User: The target is the bacterial type III effector HopJ: MNTQQYLDRIKSSVQMNFIDFIQMIQEDYEFSNIAFENNGLFNSKEENQGSAKVFCFGLMHSLSKDEALRCFGEHYHSVLDSPENHSSHLNIRNFMHGGWEGVLINSKALKIK
The starting design is a 63-residue minibinder: NEESDDEQLPPAIRAAKRRLRREARAVLDRMKSDEEYNRFVAALLEILRRLSHVSKSQAKNDI

Computed backbone of the complex, before any changes:
């Protein structure tokens, strides 16, 4: 599905899978792996680039915290189902509590084709 | 677990990081060169890391 179709579903709170997000990014964008910081979690350009893509996409399209969290799909639901886990999906957990204020990333790593 | 890693930092450090991010975003929004943008972001990430490290008598987030 294309970007506008994806955005319409996210903004309407339609449940999406993370693969749907990744496929939309691969079709409509070029992405360069990049280091970033998320509410105290530092990520190298070799780490957590799925999260980097969600954050760049959310900044490009002015997504709310909740809309960006929906882009993580089933991984966000996994975080919600396991609040005692402190070792998995750390970018989702940090972002869920700290929001956009704590994200520093070069959003130009994501470019429209 | 119930808080982001920044929320575990001393209040003064959290405030400094928030101000730095805010100021940085304003500068980054005005940049036109990808190379300049990337260098500035890399420098900012290093500063943010050092601020977190100065207060790292506490838990570390990823390992």
């Amino acid at each position: 599905m294309n970007t506008q179709q994806y955005l319409d579903r996210i903004k309407s709170s339609v449940q999406m899978n993370f693969i749907d997000f990744i496929q939309m990014i691969q079709e409509d964008y070029e992405f360069s792996n990049i280091a970033f910081e998320n509410n105290g979690l530092f990520n190298s350009k070799e780490e957590n680039q799925g999260s980097a893509k969600v954050f760049c996409f959310g900044l490009m399209h002015s997504l709310s915290k909740d809309e960006a969290l929906r882009c993580f799909g089933e991984h966000y639901h996994s975080v919600l189902d396991s609040p005692e886990n402190h070792s998995s999906h750390l970018n989702i957990r940090n972002f869920m509590h700290g929001g956009w204020e704590g994200v520093l990333i070069n959003s130009k790593a994501l470019k429209i084709k | 677990n119930e808080e982001s890693d920044d929320e575990q930092l001393p209040p003064a450090i959290r405030a400094a990081k928030r101000r730095l991010r805010r100021e940085a975003r304003a500068v980054l929004d005005r940049m036109k060169s990808d190379e300049e943008y990337n260098r500035f972001v890399a420098a900012l990430l290093e500063i943010l890391r050092r601020l977190s490290h100065v207060s790292k008598s506490q838990a570390k987030n990823d390992i």
Where does it sit?

Advisor: Its helices lie against target strand residues, including Glu37 and Phe42, and the stretch from Glu101 to Lys111. Its N-terminal loop reaches target Asn39 and Asn94. All structures and binding effects here are computed, not measured.

User: What does p.Glu2Ile + p.Lys17His + p.Arg49Ala do to the binder?

Advisor: Binder Glu2 hydrogen-bonds through its backbone to target His97, Lys17 forms a salt bridge with target Glu37, and Arg49 rests on target Phe42. The mutant is predicted to be strongly deleterious. It has no reliable placement, possibly because the salt bridge and packing are weakened together.

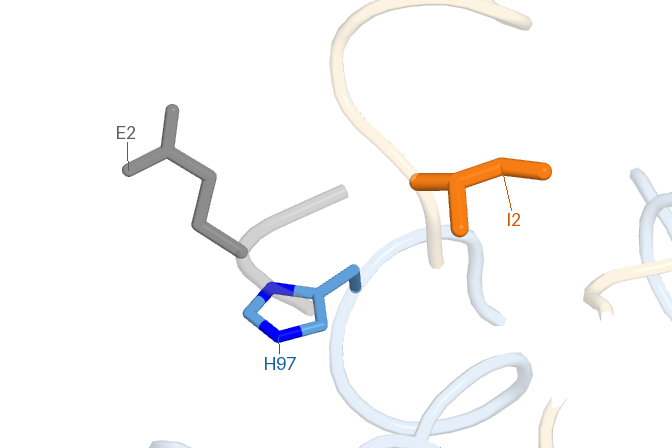
Binder p.Glu2Ile overlaid on the parent's pose near target His97, with the old side chain gray, the new orange and the target blue. Throughout, dashed lines are the polar contacts of just the one model drawn; the discussion ignores those that don't recur across predictions.

User: And p.Asp5His + p.Arg25Leu?

Advisor: Binder Asp5 hydrogen-bonds to target Asn39 and Asn94, and Arg25 to the backbone of target Trp100, Glu101 and Val103. This pair comes out far behind in the prediction. Its position is uncertain, though leucine's side chain cannot supply arginine's hydrogen bonds.

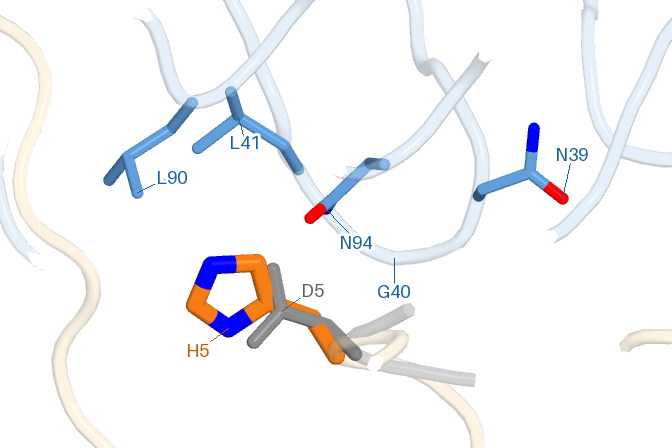
Binder p.Asp5His with target Asn39, Gly40 and Asn94.

User: What about p.Ser4Asp + p.Leu28Val?

Advisor: Binder Ser4 lies against target Asn94, while Leu28 grazes target Leu104. The predicted effect is strongly deleterious. No dependable contacts are available to explain it.

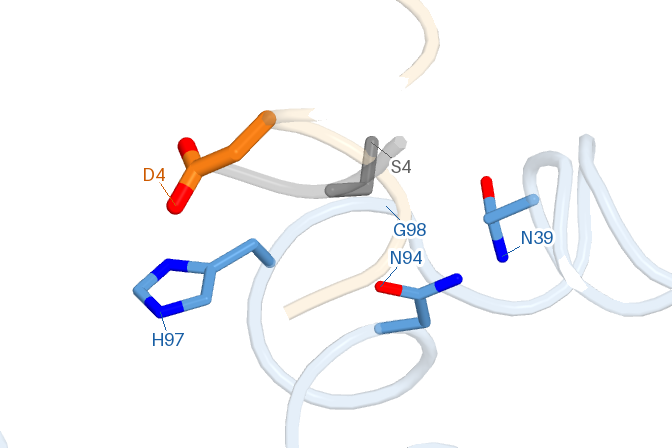
Binder p.Ser4Asp on the parent's pose, near target Asn94 and His97.

User: How does p.Glu7Leu + p.Met31Trp + p.Asn61His fare?

Advisor: Binder Glu7 brushes target His97, the Met31 backbone bonds to target Lys108, and Asn61 has no steady partner. The mutant falls far behind in the prediction. Its docking is unresolved, and so is the cause.

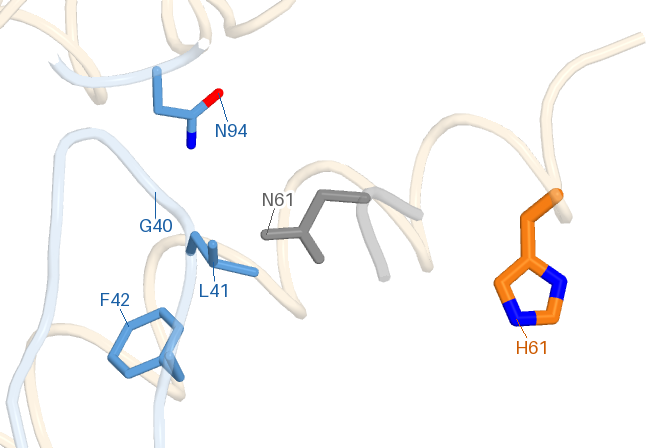
Binder p.Asn61His on the parent's pose, near target Leu41 and Phe42.

User: And p.Asp34Gln + p.Arg49Glu?

Advisor: In the binder's second helix, Asp34 pairs with target Lys111 and Arg49 meets target Phe42. Replacing both is predicted to be severely deleterious. No clear pose emerges; losing the charge that faces Lys111 may contribute.

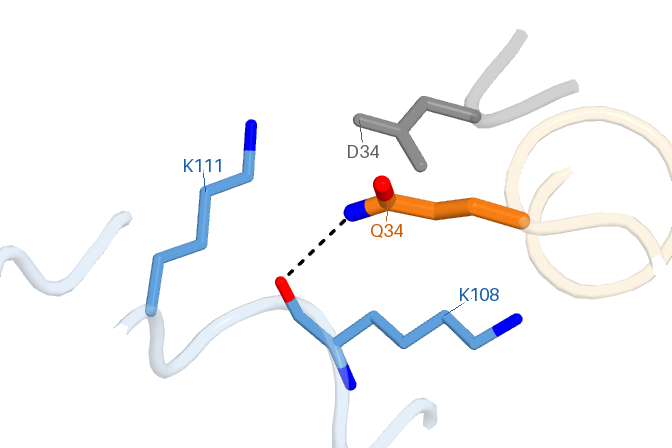
Binder p.Asp34Gln with target Lys108 and Lys111.

User: What of p.Glu2His + p.Asp6Asn + p.Tyr37Phe?

Advisor: Binder Glu2 bonds to target His97 and Asp6 to target Asn39 and Gly40, while Tyr37 leans on target Asn106 and Lys108. The prediction puts this mutant far behind. It cannot be placed reliably, and no single replacement can be blamed.

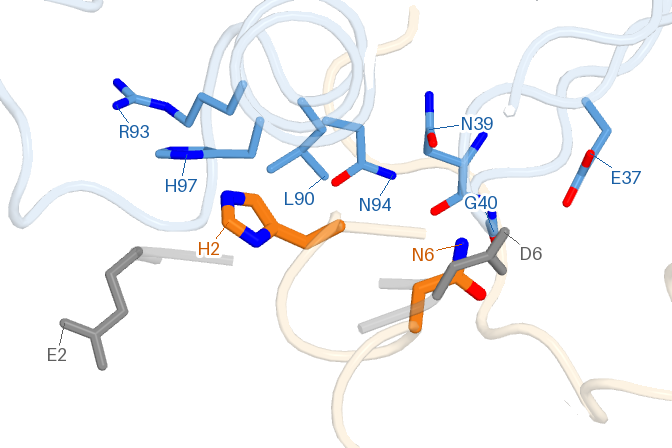
Binder p.Glu2His + p.Asp6Asn on the parent's pose, near target Asn39 and His97.

User: And p.Arg25Glu + p.Leu44Ala + p.Leu45Ile?

Advisor: Binder Arg25 bonds to the target backbone, Leu44 covers target Leu104, and Leu45 spans target Ala35 to Glu37. The combination is predicted to be strongly deleterious. Its contacts are uncertain, but glutamate may repel target Glu101, and alanine offers little hydrophobic surface.

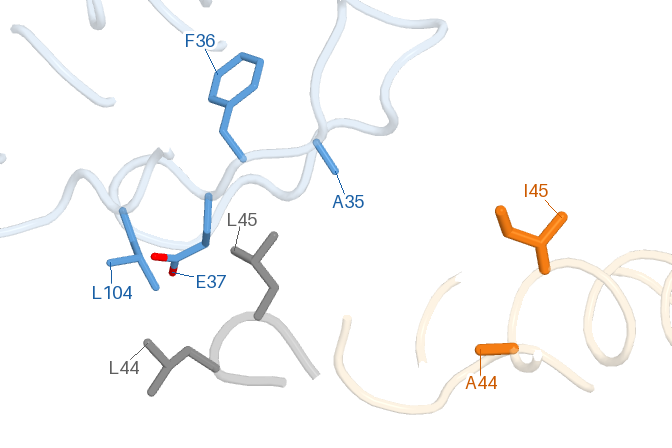
Binder p.Leu44Ala + p.Leu45Ile on the parent's pose, near target Phe36 and Leu104.

User: What happens with p.Arg21Lys + p.Leu28Ile + p.Asn38Val?

Advisor: Binder Arg21 links target Glu37 and Gly102, Leu28 skims target Leu104, and Asn38 hydrogen-bonds to target Asn106. The mutant lands far behind in the prediction, without a trustworthy pose. Lysine may not reproduce arginine's bonding geometry, and valine lacks a polar side chain.

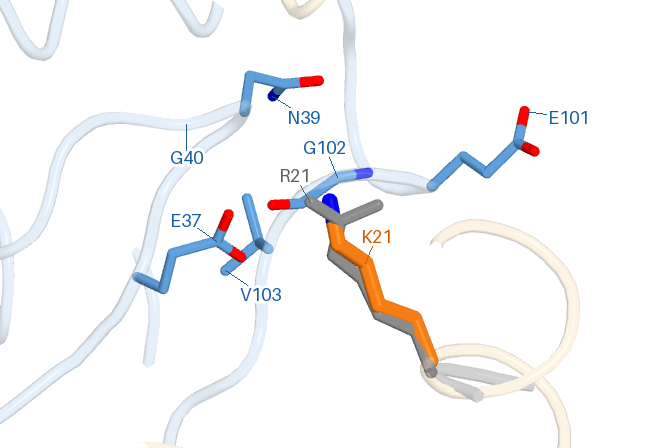
Binder p.Arg21Lys on the parent's pose, near target Glu37 and Gly102.

User: And p.Asp6Tyr + p.Met31Glu + p.Leu45Thr?

Advisor: Binder Asp6 holds target Asn39 and Gly40, Met31 bonds to target Lys108, and Leu45 lies over target Phe36 and its neighbours. These replacements are predicted to be highly deleterious. The binder's placement is unclear, perhaps because tyrosine disturbs the loop or threonine weakens hydrophobic packing.

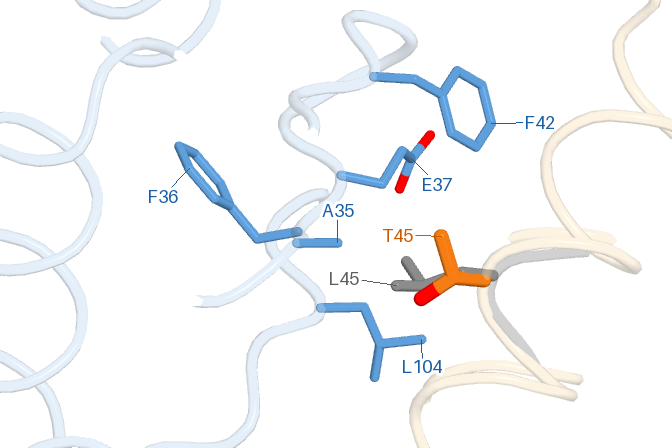
Binder p.Leu45Thr on the parent's pose, near target Ala35, Phe36 and Glu37.

User: How about p.Glu2Thr + p.Asn61Ser?

Advisor: Binder Glu2 bonds to target His97, and Asn61 makes no lasting contact. The pair is predicted to be neutral, so the starting design remains the parent. Thr2 keeps the bond, plausibly because it uses the backbone, although binder Met31 loses its bond to target Lys108.

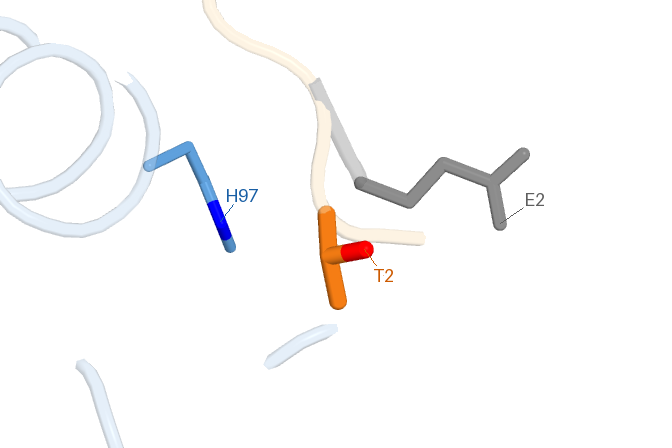
Binder p.Glu2Thr with target His97.

User: And p.Glu3Leu + p.Tyr37Ala?

Advisor: Binder Glu3 grazes target Asn94 and His97, while Tyr37 rests against target Asn106 and Lys108. This mutant comes out far ahead in the prediction and becomes the parent. Leu3 only brushes target His97, and Ala37 target Asn106. Binder Arg25 gains packing against target Glu101, while Glu2 loses its hydrogen bond. Removing the bulky ring may let the helices settle, but neither replacement is tested alone.

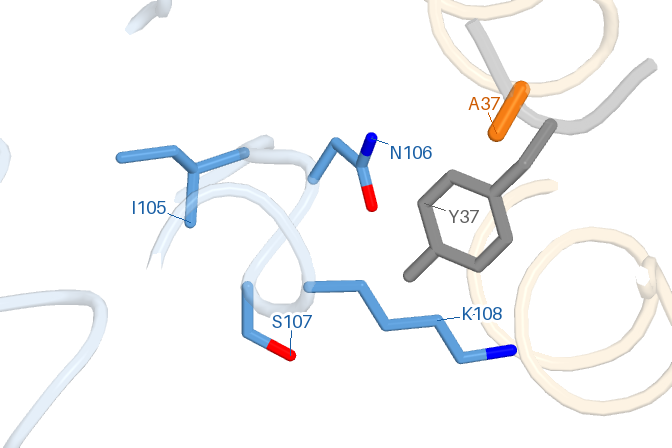
Binder p.Tyr37Ala with target Asn106 and Lys108.

User: What does p.Asp6Leu + p.Arg25Lys do?

Advisor: Binder Asp6 bonds to target Asn39 and Gly40, and Arg25 to the backbone around target Glu101. Against the new parent, the predicted effect is deleterious. Lys25 keeps the hydrogen bonds but not the packing. Leu6 loses aspartate's bonds, and binder Ser4 and Asp5 shed contacts too, suggesting a loosened loop.

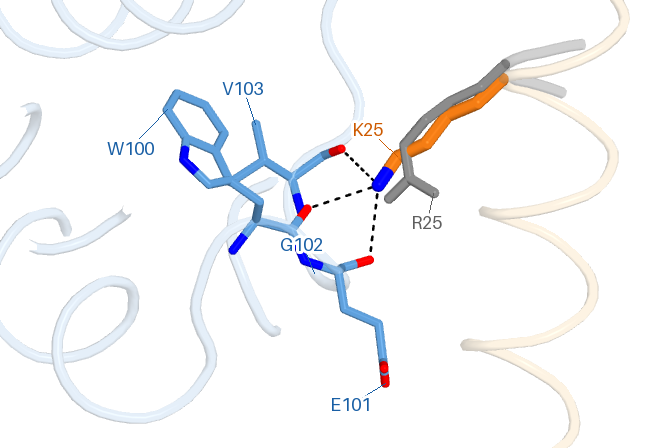
Binder p.Arg25Lys with target Trp100, Glu101 and Val103.

User: And p.Asn1Gln + p.Glu2Gly + p.Asp6Ser?

Advisor: Binder Asn1 bonds to target Pro83 and His97, Glu2 skims that histidine, and Asp6 holds target Asn39 and Gly40. The mutant comes out behind in the prediction. Gln1 and Gly2 make only glancing contacts, and Ser6 no steady ones. Binder Asp5 now bonds to target Gly40 but approaches the like-charged target Glu37, perhaps a poor exchange.

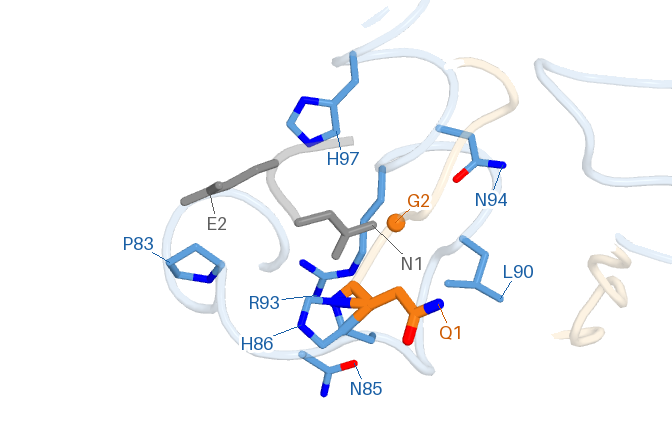
Binder p.Asn1Gln + p.Glu2Gly with target Pro83, His86 and His97.

User: What about p.Glu2Leu + p.Arg21Phe?

Advisor: Binder Glu2 brushes target His97, while Arg21 forms a salt bridge with target Glu37 and a hydrogen bond to target Gly102. The pair is predicted to be deleterious. Leu2 grazes target His86, and Phe21 lies against target Glu37 and Gly102 to Leu104. That packing apparently cannot repay the lost polar bonds, which include some from binder Arg25.

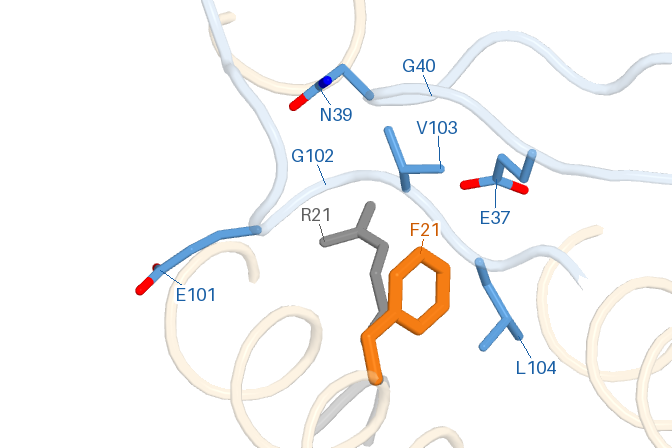
Binder p.Arg21Phe with target Glu37, Gly102 and Leu104.

User: And p.Asn1Asp + p.Ser33Pro + p.Asp34Ser?

Advisor: Binder Asn1 bonds to target Pro83 and His97, Ser33 has no regular partner, and Asp34 pairs with target Lys111. The prediction places this mutant behind. Pro33 meets target Lys108 and the binder's C-terminus gains contacts, but Asp1 and Ser34 disengage, which may outweigh those gains.

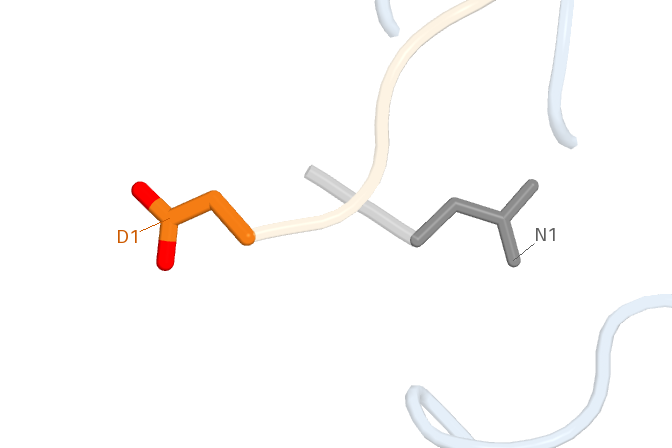
Binder p.Asn1Asp, with the parent overlaid on the new pose and no target residue close enough to draw.

User: How does p.Asn1Glu + p.Asp6Glu + p.Leu45Ile compare?

Advisor: Binder Asn1 engages target Pro83 and His97, Asp6 bonds to target Asn39 and Gly40, and Leu45 covers target Ala35 to Glu37 and Phe42. The set is predicted to be deleterious. The binder shifts, Glu1 and Glu6 lose the hydrogen bonds, and Ile45 leaves target Glu37. Side-chain length or branching may matter even when charge and hydrophobicity are preserved.

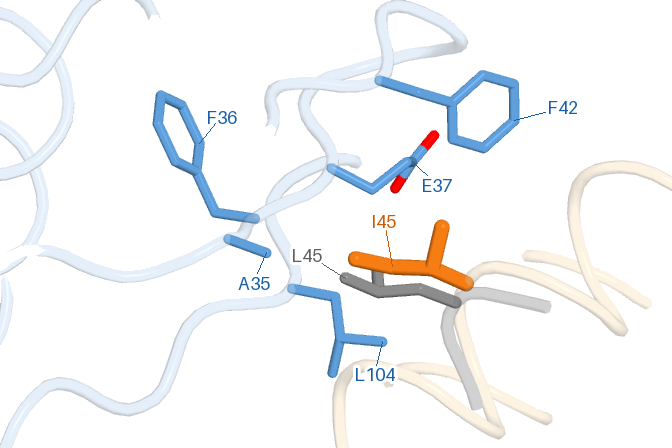
Binder p.Leu45Ile with target Ala35, Phe36, Glu37 and Phe42.

User: And p.Glu2Pro + p.Arg25Tyr + p.Ala37Glu?

Advisor: Binder Glu2 and Ala37 lightly touch target His97 and Asn106 respectively, while Arg25 bonds to the backbone of target Trp100, Glu101 and Val103. The mutant is predicted to be beneficial and becomes the parent. Pro2 has no steady contact. Tyr25 nestles against target Leu59 and Leu104 and hydrogen-bonds to the backbone of Val103 and Ile105. Binder Glu37 forms a salt bridge with target Lys108. Tyrosine's mix of packing and bonding may help, as may the new charge pair, but their shares cannot be separated.

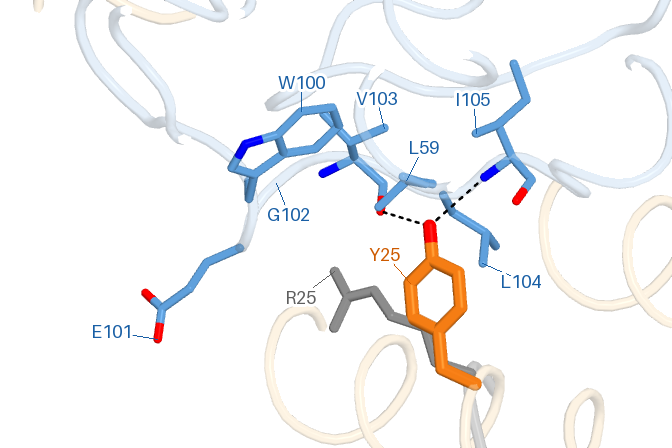
Binder p.Arg25Tyr with target Leu59, Val103, Leu104 and Ile105.

User: What of p.Asn38His + p.Leu48Phe?

Advisor: Binder Asn38 bonds to target Asn106, and Leu48 touches target Phe42 and Leu104. This pair falls behind the parent in the prediction. Phe48 adds contact with target Glu37, but His38 loses the hydrogen bond and binder Tyr25 leaves target Leu104. Either loss could be responsible.

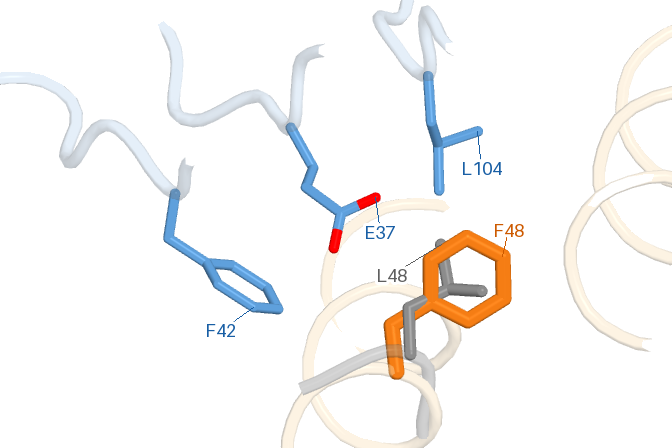
Binder p.Leu48Phe with target Glu37, Phe42 and Leu104.

User: And p.Leu44Ile + p.Leu48Val?

Advisor: Both binder leucines meet target Leu104, and Leu48 also meets target Phe42. The replacements are predicted to be deleterious. Ile44 keeps its contact, whereas Val48 touches target Glu37 and Phe42 but misses Leu104, probably because it is shorter.

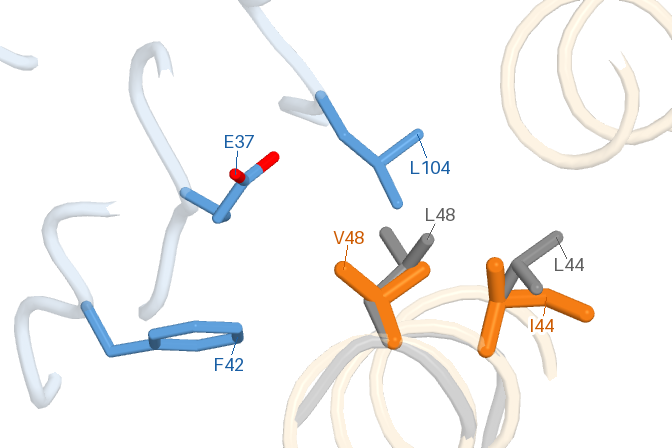
Binder p.Leu44Ile + p.Leu48Val with target Glu37, Phe42 and Leu104.

User: Which design ranks highest overall?

Advisor: The design carrying p.Glu2Pro + p.Glu3Leu + p.Arg25Tyr + p.Tyr37Glu, which comes out far ahead of the start in the prediction and has a confidently modelled interface. Its sequence is: NPLSDDEQLPPAIRAAKRRLRREAYAVLDRMKSDEEENRFVAALLEILRRLSHVSKSQAKNDI

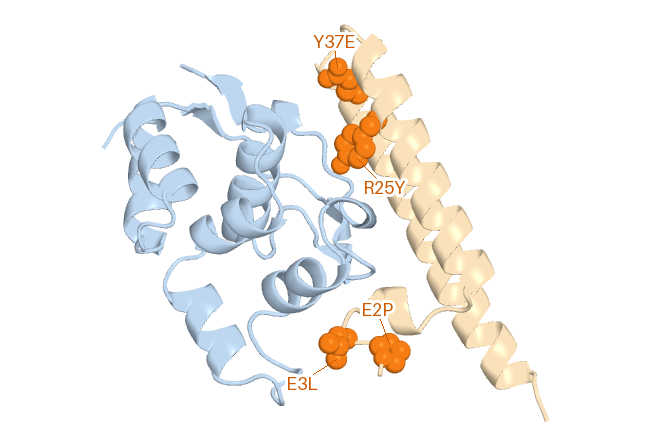
The whole final complex, with the target pale blue, the binder pale orange and side chains that differ from the start as orange spheres.

User: What does this target want from a binder?

Advisor: The predictions favor hydrophobic packing around target Phe42 and Leu104, bordered by polar bonds, though grouped replacements make each preference an inference. Binder leucines at 44, 45 and 48 supply the packing, helped by Arg49, while Tyr25 both packs and bonds to the target backbone. Binder Lys17 and Arg21 complement target Glu37, acidic side chains at binder positions 34 and 37 face target Lys111 and Lys108, and binder Asn38 bonds to target Asn106. In the binder's loop, the short Asp5 and Asp6 hold target Asn39, Gly40 and Asn94, whereas position 2 is more tolerant.

The predictions disfavor mutants that replace binder Asp6 or Arg21, remove the charge at 34, or shorten or reshape those leucines. An aromatic ring at binder position 37 may also be best avoided.